Antibody variants against an MSMEG_0570 family protein

The target was an MSMEG_0570 family protein from Actinomycetes: MPEIVFRVRWPDASVQQCYSPSTVVEEFFVPGDSYPVAEFVDRSRTALNQASERVRRIYGFGCAQAAAQLADIEARAKSFEDGRVVVEGFER

The starting antibody Fv, with its heavy chain (HC) and light chain (LC) each numbered sequentially, was: VH: QVQLVQSGAEVKKPGSSVKVSCKASGYIVTEAAVSWVRQAPGQGLEYLGIIDLEEDYTNYNEKFKGRVTITADKSTSTAYMELSSLRSEDTAVYYCARTDVDDDDDDDPKEVWGQGTMVTVSS VL: DVVMTQSPLSLPVTLGQPASISCRSSQSLLGYLGINFLYWFQQRPGQSPRRLIYEASNRASGVPDRFSGSGSGTDFTLKISRVEAEDVGVYYCMQSVNSQKTFGQGTKLEIK

This is the structural model for those sequences.
Amino acid sequence: MPEIVFRVRWPDASVQQCYSPSTVVEEFFVPGDSYPVAEFVDRSRTALNQASERVRRIYGFGCAQAAAQLADIEARAKSFEDGRVVVEGFER
Amino acid sequence: QVQLVQSGAEVKKPGSSVKVSCKASGYIVTEAAVSWVRQAPGQGLEYLGIIDLEEDYTNYNEKFKGRVTITADKSTSTAYMELSSLRSEDTAVYYCARTDVDDDDDDDPKEVWGQGTMVTVSS
Amino acid sequence: DVVMTQSPLSLPVTLGQPASISCRSSQSLLGYLGINFLYWFQQRPGQSPRRLIYEASNRASGVPDRFSGSGSGTDFTLKISRVEAEDVGVYYCMQSVNSQKTFGQGTKLEIK
């Protein structure tokens, strides 16, 4: 499957490499911008769900790896009541 | 509405290679993938691989990995499948199929097939 | 490899009567979001294959209502409610639950 990574910095300065099965994720974030944690999660959910739908429509598969990445983002976000996530960029 | 036209029939010697083209015409969406499937005479369908035109990614049937190469030229809307080290059991009709994704669509991606290309491998 | 087994392999049918084709997989095709990654294709004599059914039960655009798909997991069925002369051909099921797509051996539908 296609692979793109969006690298993010959480409010505690930790860095996470986040997987997407489609470049569609690039439509949801501006490199270098920050987002409130809740908004980052909402954008990530929309992006990863659209990426998974593309994989299903084009390849005929569900993307379990995209689902796992979204679950990981949602779980990590629970450590923060507020703050901002910086989307540092994309790697292909 | 999209039409796929494949290159003409080929006769090849064992050990050689063949490259089949698949050109799309008509209304064309840039977000698409092209699959390749073959059918030996009197037999069923066999998947060879897929190229994702938007992500520029390929996936191959492991049975053919190392012998099959799938490429595309977006400027000419043409996909290619090359099969090397041909054997007599590679004699088949080779089909391309294109799946287009459109932002306006319901959940039904449009799928169109080429007319097929007969490849005969004989000594 | 996921093995797809069709039955019957030959299906003679009287015009206007129903037809039913079975497809079984060696592994479950039930995947993400409860979707079955099972597809049906029709190949009329001398023609390219054409997709009839996607994700087990959805008719592709332009496919007549007399075609329907059902099933889940490992057992799937294609039904034609009233066979017409144009339905003559070979029908294939295919799985794409993973990147190694495999087809059933085909079912030849003929008018008797």
């Amino acid at each position: 499957m296609p692979e793109i990574v969006f690298r993010v910095r959480w409010p505690d300065a930790s860095v996470q490499q986040c997987y997407s099965p489609s470049t569609v994720v690039e439509e949801f974030f501006v490199p270098g911008d920050s987002y409130p944690v809740a908004e980052f999660v909402d954008r990530s959910r929309t992006a990863l769900n659209q990426a998974s739908e593309r994989v299903r429509r084009i390849y005929g598969f569900g993307c379990a790896q995209a689902a796992a990445q979204l679950a990981d983002i949602e779980a990590r976000a629970k450590s923060f009541e507020d703050g901002r996530v910086v989307v540092e960029g994309f790697e292909r | 509405q999209v039409q796929l036209v494949q290159s003409g029939a080929e006769v090849k010697k064992p050990g050689s290679s063949v490259k089949v083209s698949c050109k799309a015409s008509g209304y064309i969406v840039t977000e698409a993938a092209v699959s390749w499937v073959r059918q030996a005479p009197g037999q069923g369908l066999e998947y060879l691989g897929i190229i994702d035109l938007e992500e520029d990614y390929t996936n191959y049937n492991e049975k053919f990995k190392g012998r099959v190469t799938i490429t595309a030229d977006k400027s000419t809307s043409t996909a290619y499948m090359e099969l090397s080290s041909l054997r007599s059991e590679d004699t088949a009709v080779y089909y391309c199929a294109r799946t287009d994704v459109d932002d306006d669509d319901d959940d039904d991606p449009k799928e169109v097939w080429g007319q097929g290309t007969m490849v005969t491998v004989s000594s | 490899d996921v093995v797809m087994t069709q039955s019957p392999l030959s299906l003679p049918v009287t015009l206007g009567q129903p037809a039913s084709i079975s497809c079984r997989s060696s592994q479950s095709l039930l995947g993400y979001l409860g979707i079955n990654f099972l597809y049906w294709f029709q190949q009329r004599p001398g023609q390219s294959p054409r997709r009839l059914i996607y994700e087990a039960s959805n008719r592709a655009s332009g496919v007549p209502d007399r075609f329907s798909g059902s099933g889940s997991g490992t057992d799937f069925t294609l039904k034609i409610s009233r066979v017409e002369a144009e339905d003559v051909g070979v029908y294939y099921c295919m799985q794409s639950v993973n990147s190694q797509k495999t087809f059933g051996q085909g079912t030849k539908l003929e008018i008797k």

All structures and effects on binding here are a model's predictions, presumably reasonable but never measured.

Binding was evaluated for LC S99I, which was predicted to help greatly. LC Ser99, in CDR-L3, had rested against target Phe61, and isoleucine reached target Tyr59 as well. A larger nonpolar side chain probably covered these aromatic rings better. LC Tyr39 and LC Ser96 also gained hydrogen bonds to the target backbone. This mutant became the current lead.

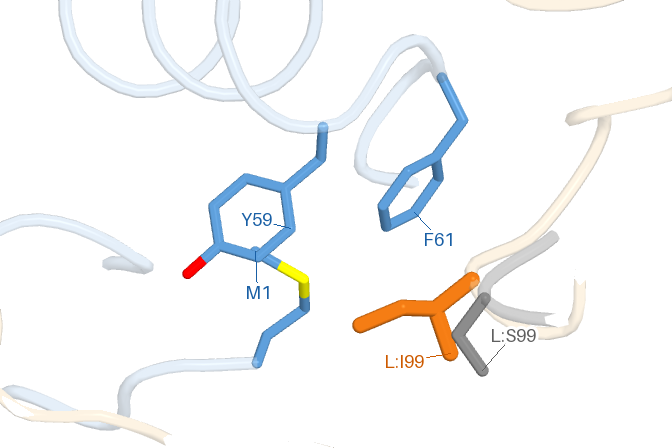
LC S99I near target Tyr59 and Phe61, with the old side chain gray, the new one orange and target residues blue. Each close-up shows one of several predicted models, with close polar atoms joined by dashes; the description keeps to bonds found in a majority of the models.

Following HC E54F/LC I99D, predicted binding was reduced. HC position 54 lay against target Arg54 with either side chain, while LC Asp99 kept target Phe61 but lost Tyr59. A charge beside those rings may have been costly, though this pairing could not separate the two swaps.

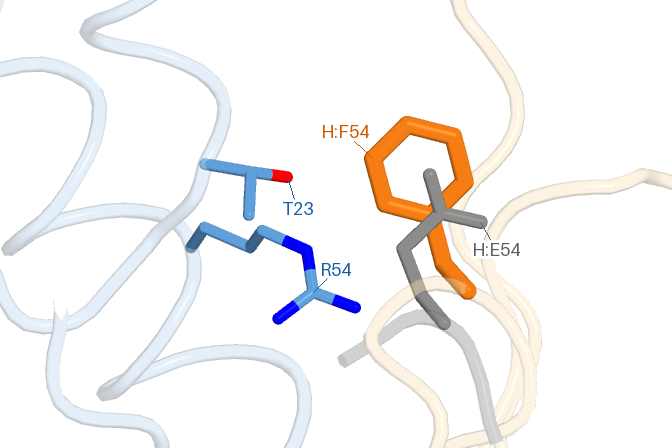
HC E54F near target Thr23 and Arg54.

The LC E55A mutant was assessed next, and its modelled binding was far weaker than the current lead's. LC Glu55, in CDR-L2, had formed a salt bridge with target Arg56. Alanine made no lasting contact, the antibody shifted, and LC Tyr32 lost its hold on target Ser52, Glu53 and Arg56. The charge pair apparently helped position the light chain.

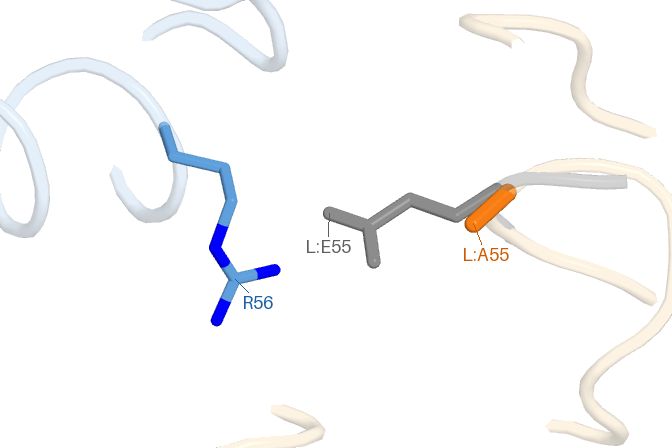
LC E55A near target Arg56.

The HC E55M mutant was predicted to lose much of its affinity. This glutamate, in CDR-H2, had hydrogen-bonded to target Ser22 and Thr23, including the latter's backbone. Methionine touched target Pro2 and Arg54 but made none of those bonds, suggesting that nonpolar contact could not replace them.

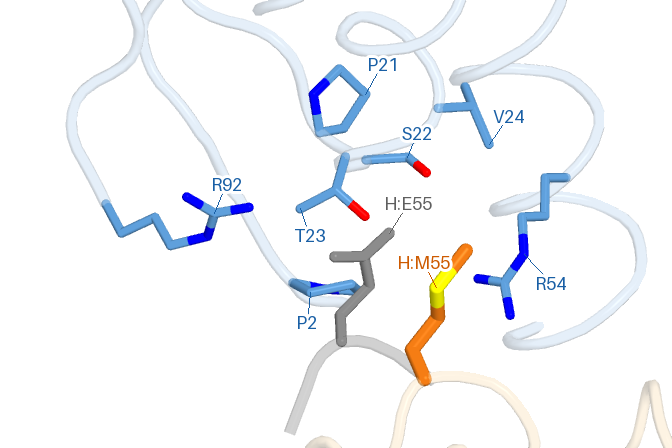
HC E55M near target Pro2, Ser22, Thr23 and Arg54.

Binding was computed for HC E55K/LC N98S, which hurt it badly. HC Lys55 lost the same hydrogen bonds and brought a positive charge close to target Arg54. LC position 98 only grazed target Phe61 before and after, so the lysine was the likelier cause, although it was not tested alone.

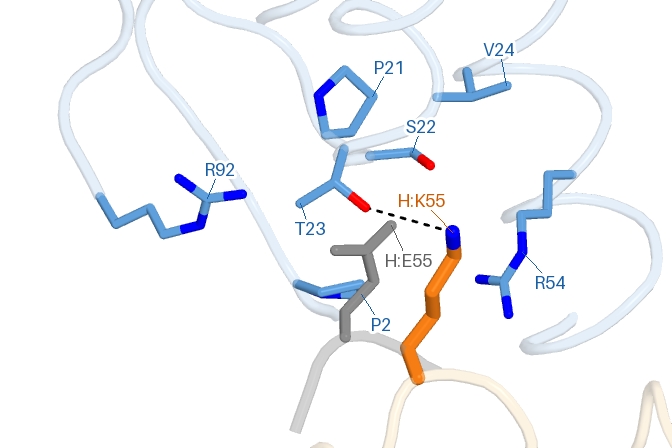
HC E55K near target Pro2, Ser22, Thr23 and Arg54.

Following HC A33F, predicted binding fell sharply. HC Ala33, in CDR-H1, had lightly brushed target Ile58. The mutant could not be placed reliably on the target, so no contacts explained the loss. There may simply have been no room for a ring.

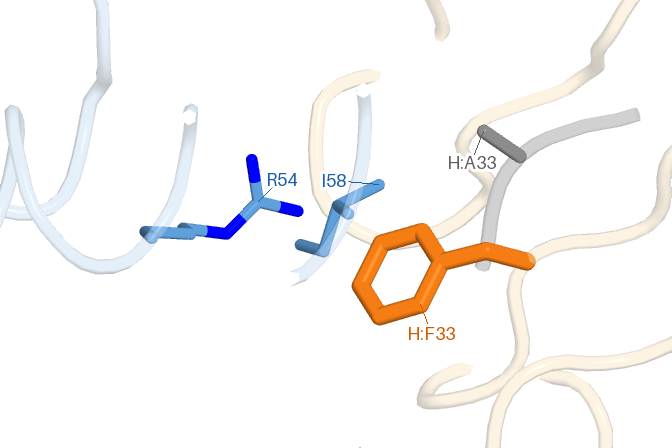
HC A33F near target Arg54 and Ile58.

For the HC E55D mutant, modelled binding was far weaker than that of the current lead. Aspartate retained the charge and the contact with target Pro2 but lost the hydrogen bonds to target Ser22 and Thr23. Nearby, HC Tyr57 lost its bond to the backbone of target Met1. Being one methylene shorter, aspartate probably could not reach its partners.

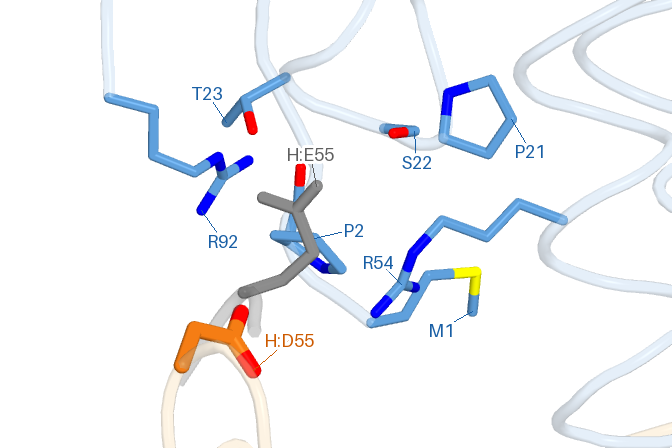
HC E55D near target Met1, Pro2, Ser22 and Thr23.

The HC Y57V/LC N98V mutant was expected to lose a great deal of affinity. HC Tyr57, in CDR-H2, had bonded to the backbone of target Met1 and leaned on target Tyr59. Valine did neither, though it still touched target Met1 and Pro2. LC Val98 gave up only a faint contact with target Phe61. Losing the tyrosine plausibly mattered more, but neither swap was isolated.

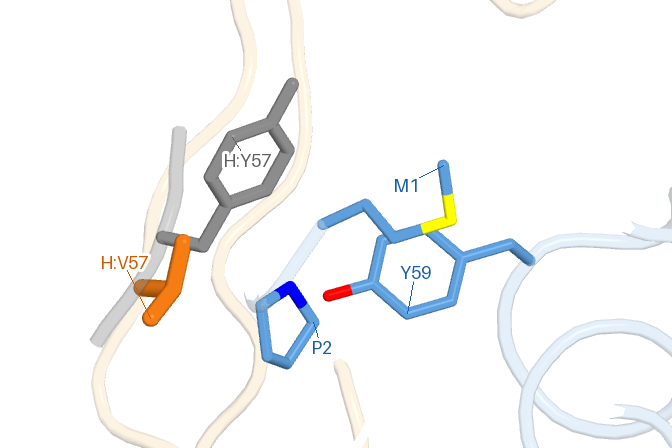
HC Y57V near target Met1, Pro2 and Tyr59.

Binding was evaluated for LC S96K, which was predicted to hurt it. LC Ser96, in CDR-L3, had hydrogen-bonded to the backbone of target Tyr59 and Gly60. Lysine merely lay against Gly60, and LC Tyr39 lost its own bond to that residue. A long side chain seemed ill suited to so close an approach to the backbone.

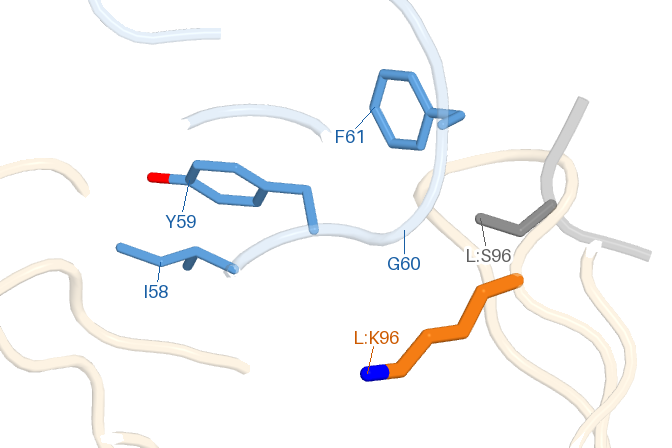
LC S96K near target Tyr59, Gly60 and Phe61.

Following HC E31N, predicted binding was enhanced. HC Glu31, in CDR-H1, had only skimmed target Ile58, whereas asparagine hydrogen-bonded to target Arg54. The shorter side chain probably placed its polar end better for the arginine. This swap joined LC S99I in the current lead.

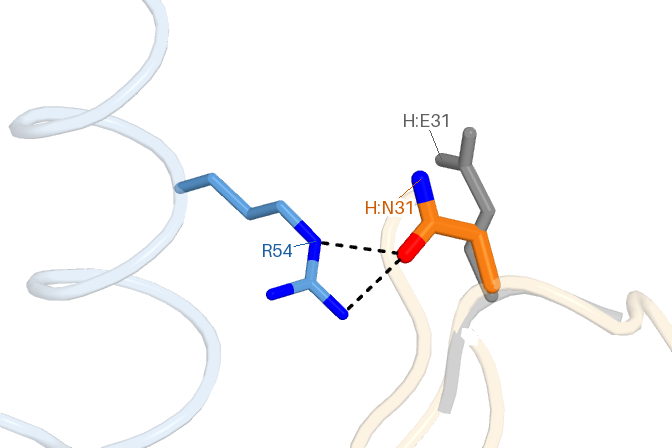
HC E31N near target Arg54.

The HC E54I/LC N98Q mutant was assessed, and its modelled binding was on par with the current lead's. HC Ile54 sat more fully against target Arg54 than glutamate had, and LC Gln98 remained at the fringe of target Phe61. Elsewhere, HC Val101 gained contact with target Arg57, while LC Ser96 lost its bond to target Tyr59. Neither swap was kept.

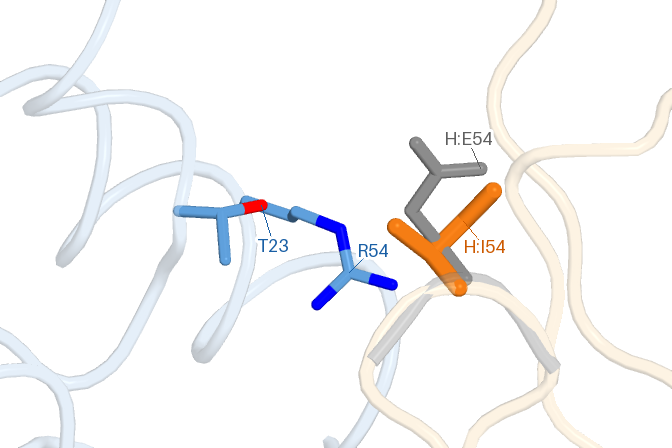
HC E54I near target Thr23 and Arg54.

The LC K101F mutant was predicted to lose affinity. LC Lys101, in CDR-L3, had donated a hydrogen bond to the backbone of target Tyr59. Phenylalanine, whose ring has no such donor, hardly reached that residue, and the bond from LC Ser96 to it also disappeared. This spot appeared to need a polar partner.

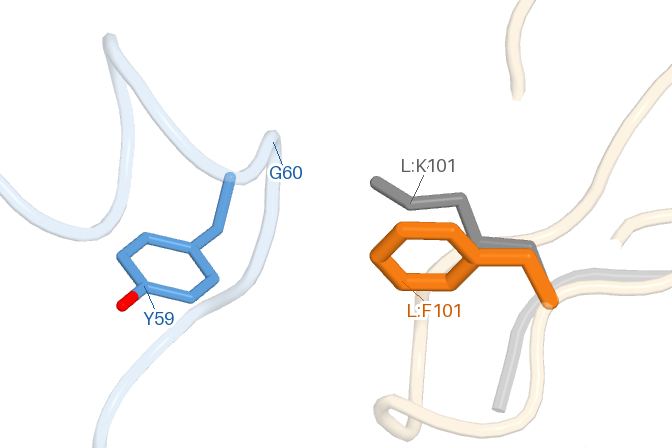
LC K101F near target Tyr59 and Gly60.

Binding was computed for LC S96R, which weakened it. Arginine lay against target Tyr59 and Gly60 without serine's backbone hydrogen bonds, and LC Lys101 lost its bond to target Tyr59. As with lysine at this position, extra length probably disturbed the neighboring polar contacts.

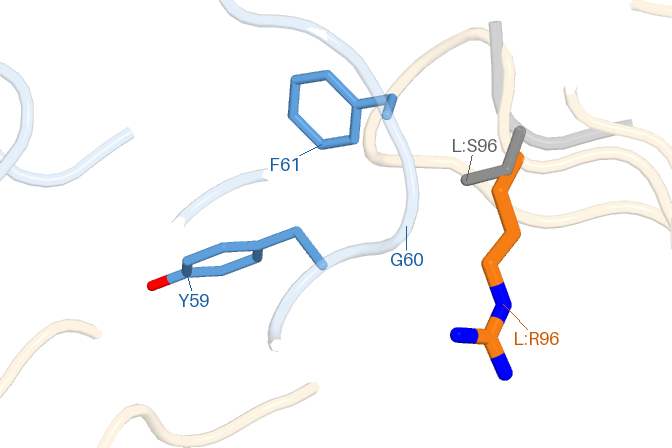
LC S96R near target Tyr59, Gly60 and Phe61.

Following LC I99D alone, predicted binding was reduced. Aspartate again held target Phe61 but not Tyr59, and LC Ser96 lost its bond to the latter's backbone. This supported a preference for a nonpolar side chain here, and suggested that the swap could account for the earlier loss alongside HC E54F.

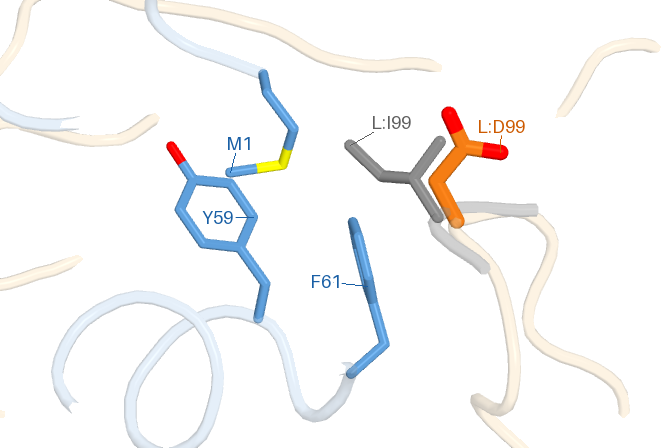
LC I99D near target Tyr59 and Phe61.

For the HC D100E/LC F37T mutant, modelled binding was stronger than that of the current lead. HC Asp100, in CDR-H3, had grazed target Ile58, and glutamate made no stable contact. LC Phe37, in CDR-L1, had spanned target Arg56, Gly60, Phe61 and Gly62, of which threonine kept only Phe61. New contacts appeared elsewhere, between HC Ala33 and target Ile58, LC Tyr32 and target Ala64, and LC Ser96 and target Gly60. The surrounding loops may have settled closer, but neither swap could be credited alone. Both were carried forward.

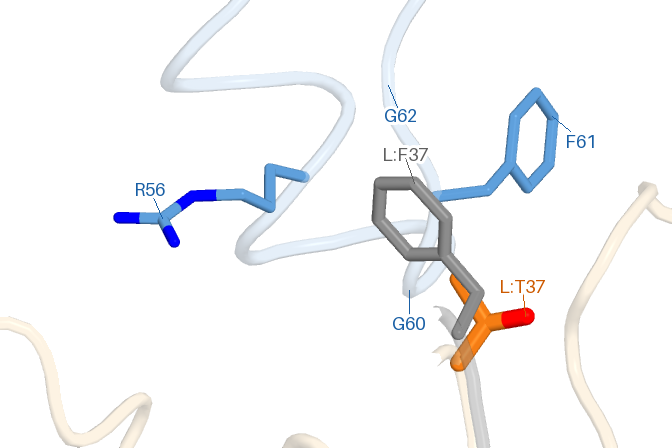
LC F37T near target Arg56, Gly60, Phe61 and Gly62.

The HC N31D mutant was predicted to keep about the affinity of the current lead. Aspartate replaced asparagine's hydrogen bond to target Arg54 with a salt bridge. A short polar side chain seemed sufficient with or without charge, and asparagine was retained.

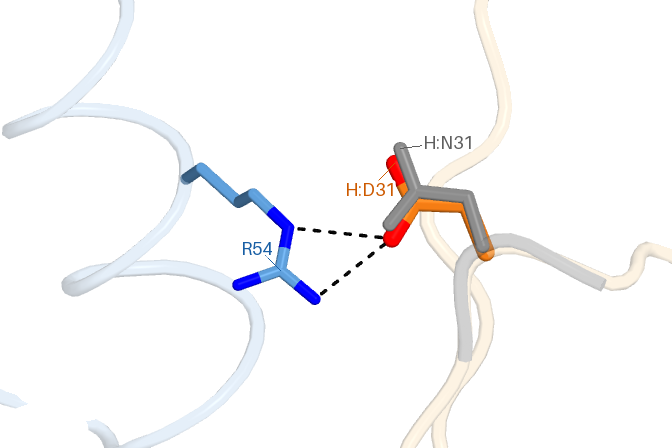
HC N31D near target Arg54.

The best design overall carried HC E31N/D100E and LC F37T/S99I, and was predicted to bind far better than the start. Its sequence was: VH: QVQLVQSGAEVKKPGSSVKVSCKASGYIVTNAAVSWVRQAPGQGLEYLGIIDLEEDYTNYNEKFKGRVTITADKSTSTAYMELSSLRSEDTAVYYCARTEVDDDDDDDPKEVWGQGTMVTVSS VL: DVVMTQSPLSLPVTLGQPASISCRSSQSLLGYLGINTLYWFQQRPGQSPRRLIYEASNRASGVPDRFSGSGSGTDFTLKISRVEAEDVGVYYCMQSVNIQKTFGQGTKLEIK

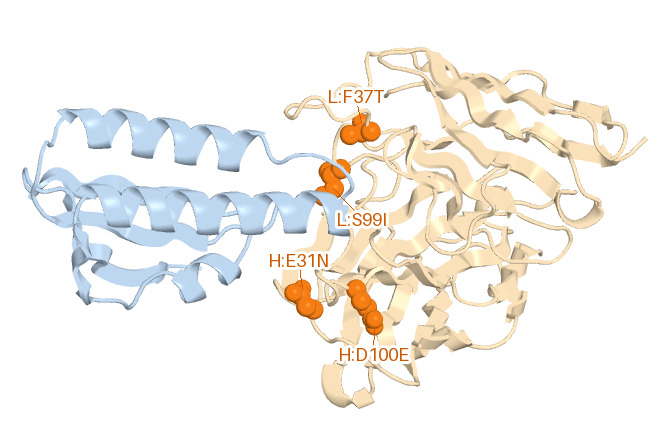
The final complex, with the target pale blue, the binder pale orange and side chains that differ from the start as orange spheres.

The predictions favored a binder that met target Tyr59, Gly60 and Phe61 with two kinds of chemistry. The aromatic rings suited a nonpolar isoleucine at LC position 99, while the backbone suited hydrogen bond donors, namely the small LC Ser96 together with LC Lys101 and LC Tyr39. The predictions also favored glutamate at position 55 of both chains, with HC Glu55 reaching target Ser22 and Thr23 and LC Glu55 pairing with target Arg56. Target Arg54 was best served by a short asparagine or aspartate at HC position 31. Keeping HC Tyr57, and combining HC Glu100 with LC Thr37, were favored too, though only on the evidence of paired swaps.

The changes to avoid, by these predictions, were a bulky ring at HC position 33, long basic side chains at LC position 96, an acid at LC position 99, and loss of the donor at LC position 101. Replacing either Glu55 was strongly disfavored, and in the heavy chain even aspartate, with the same charge, was a poor substitute.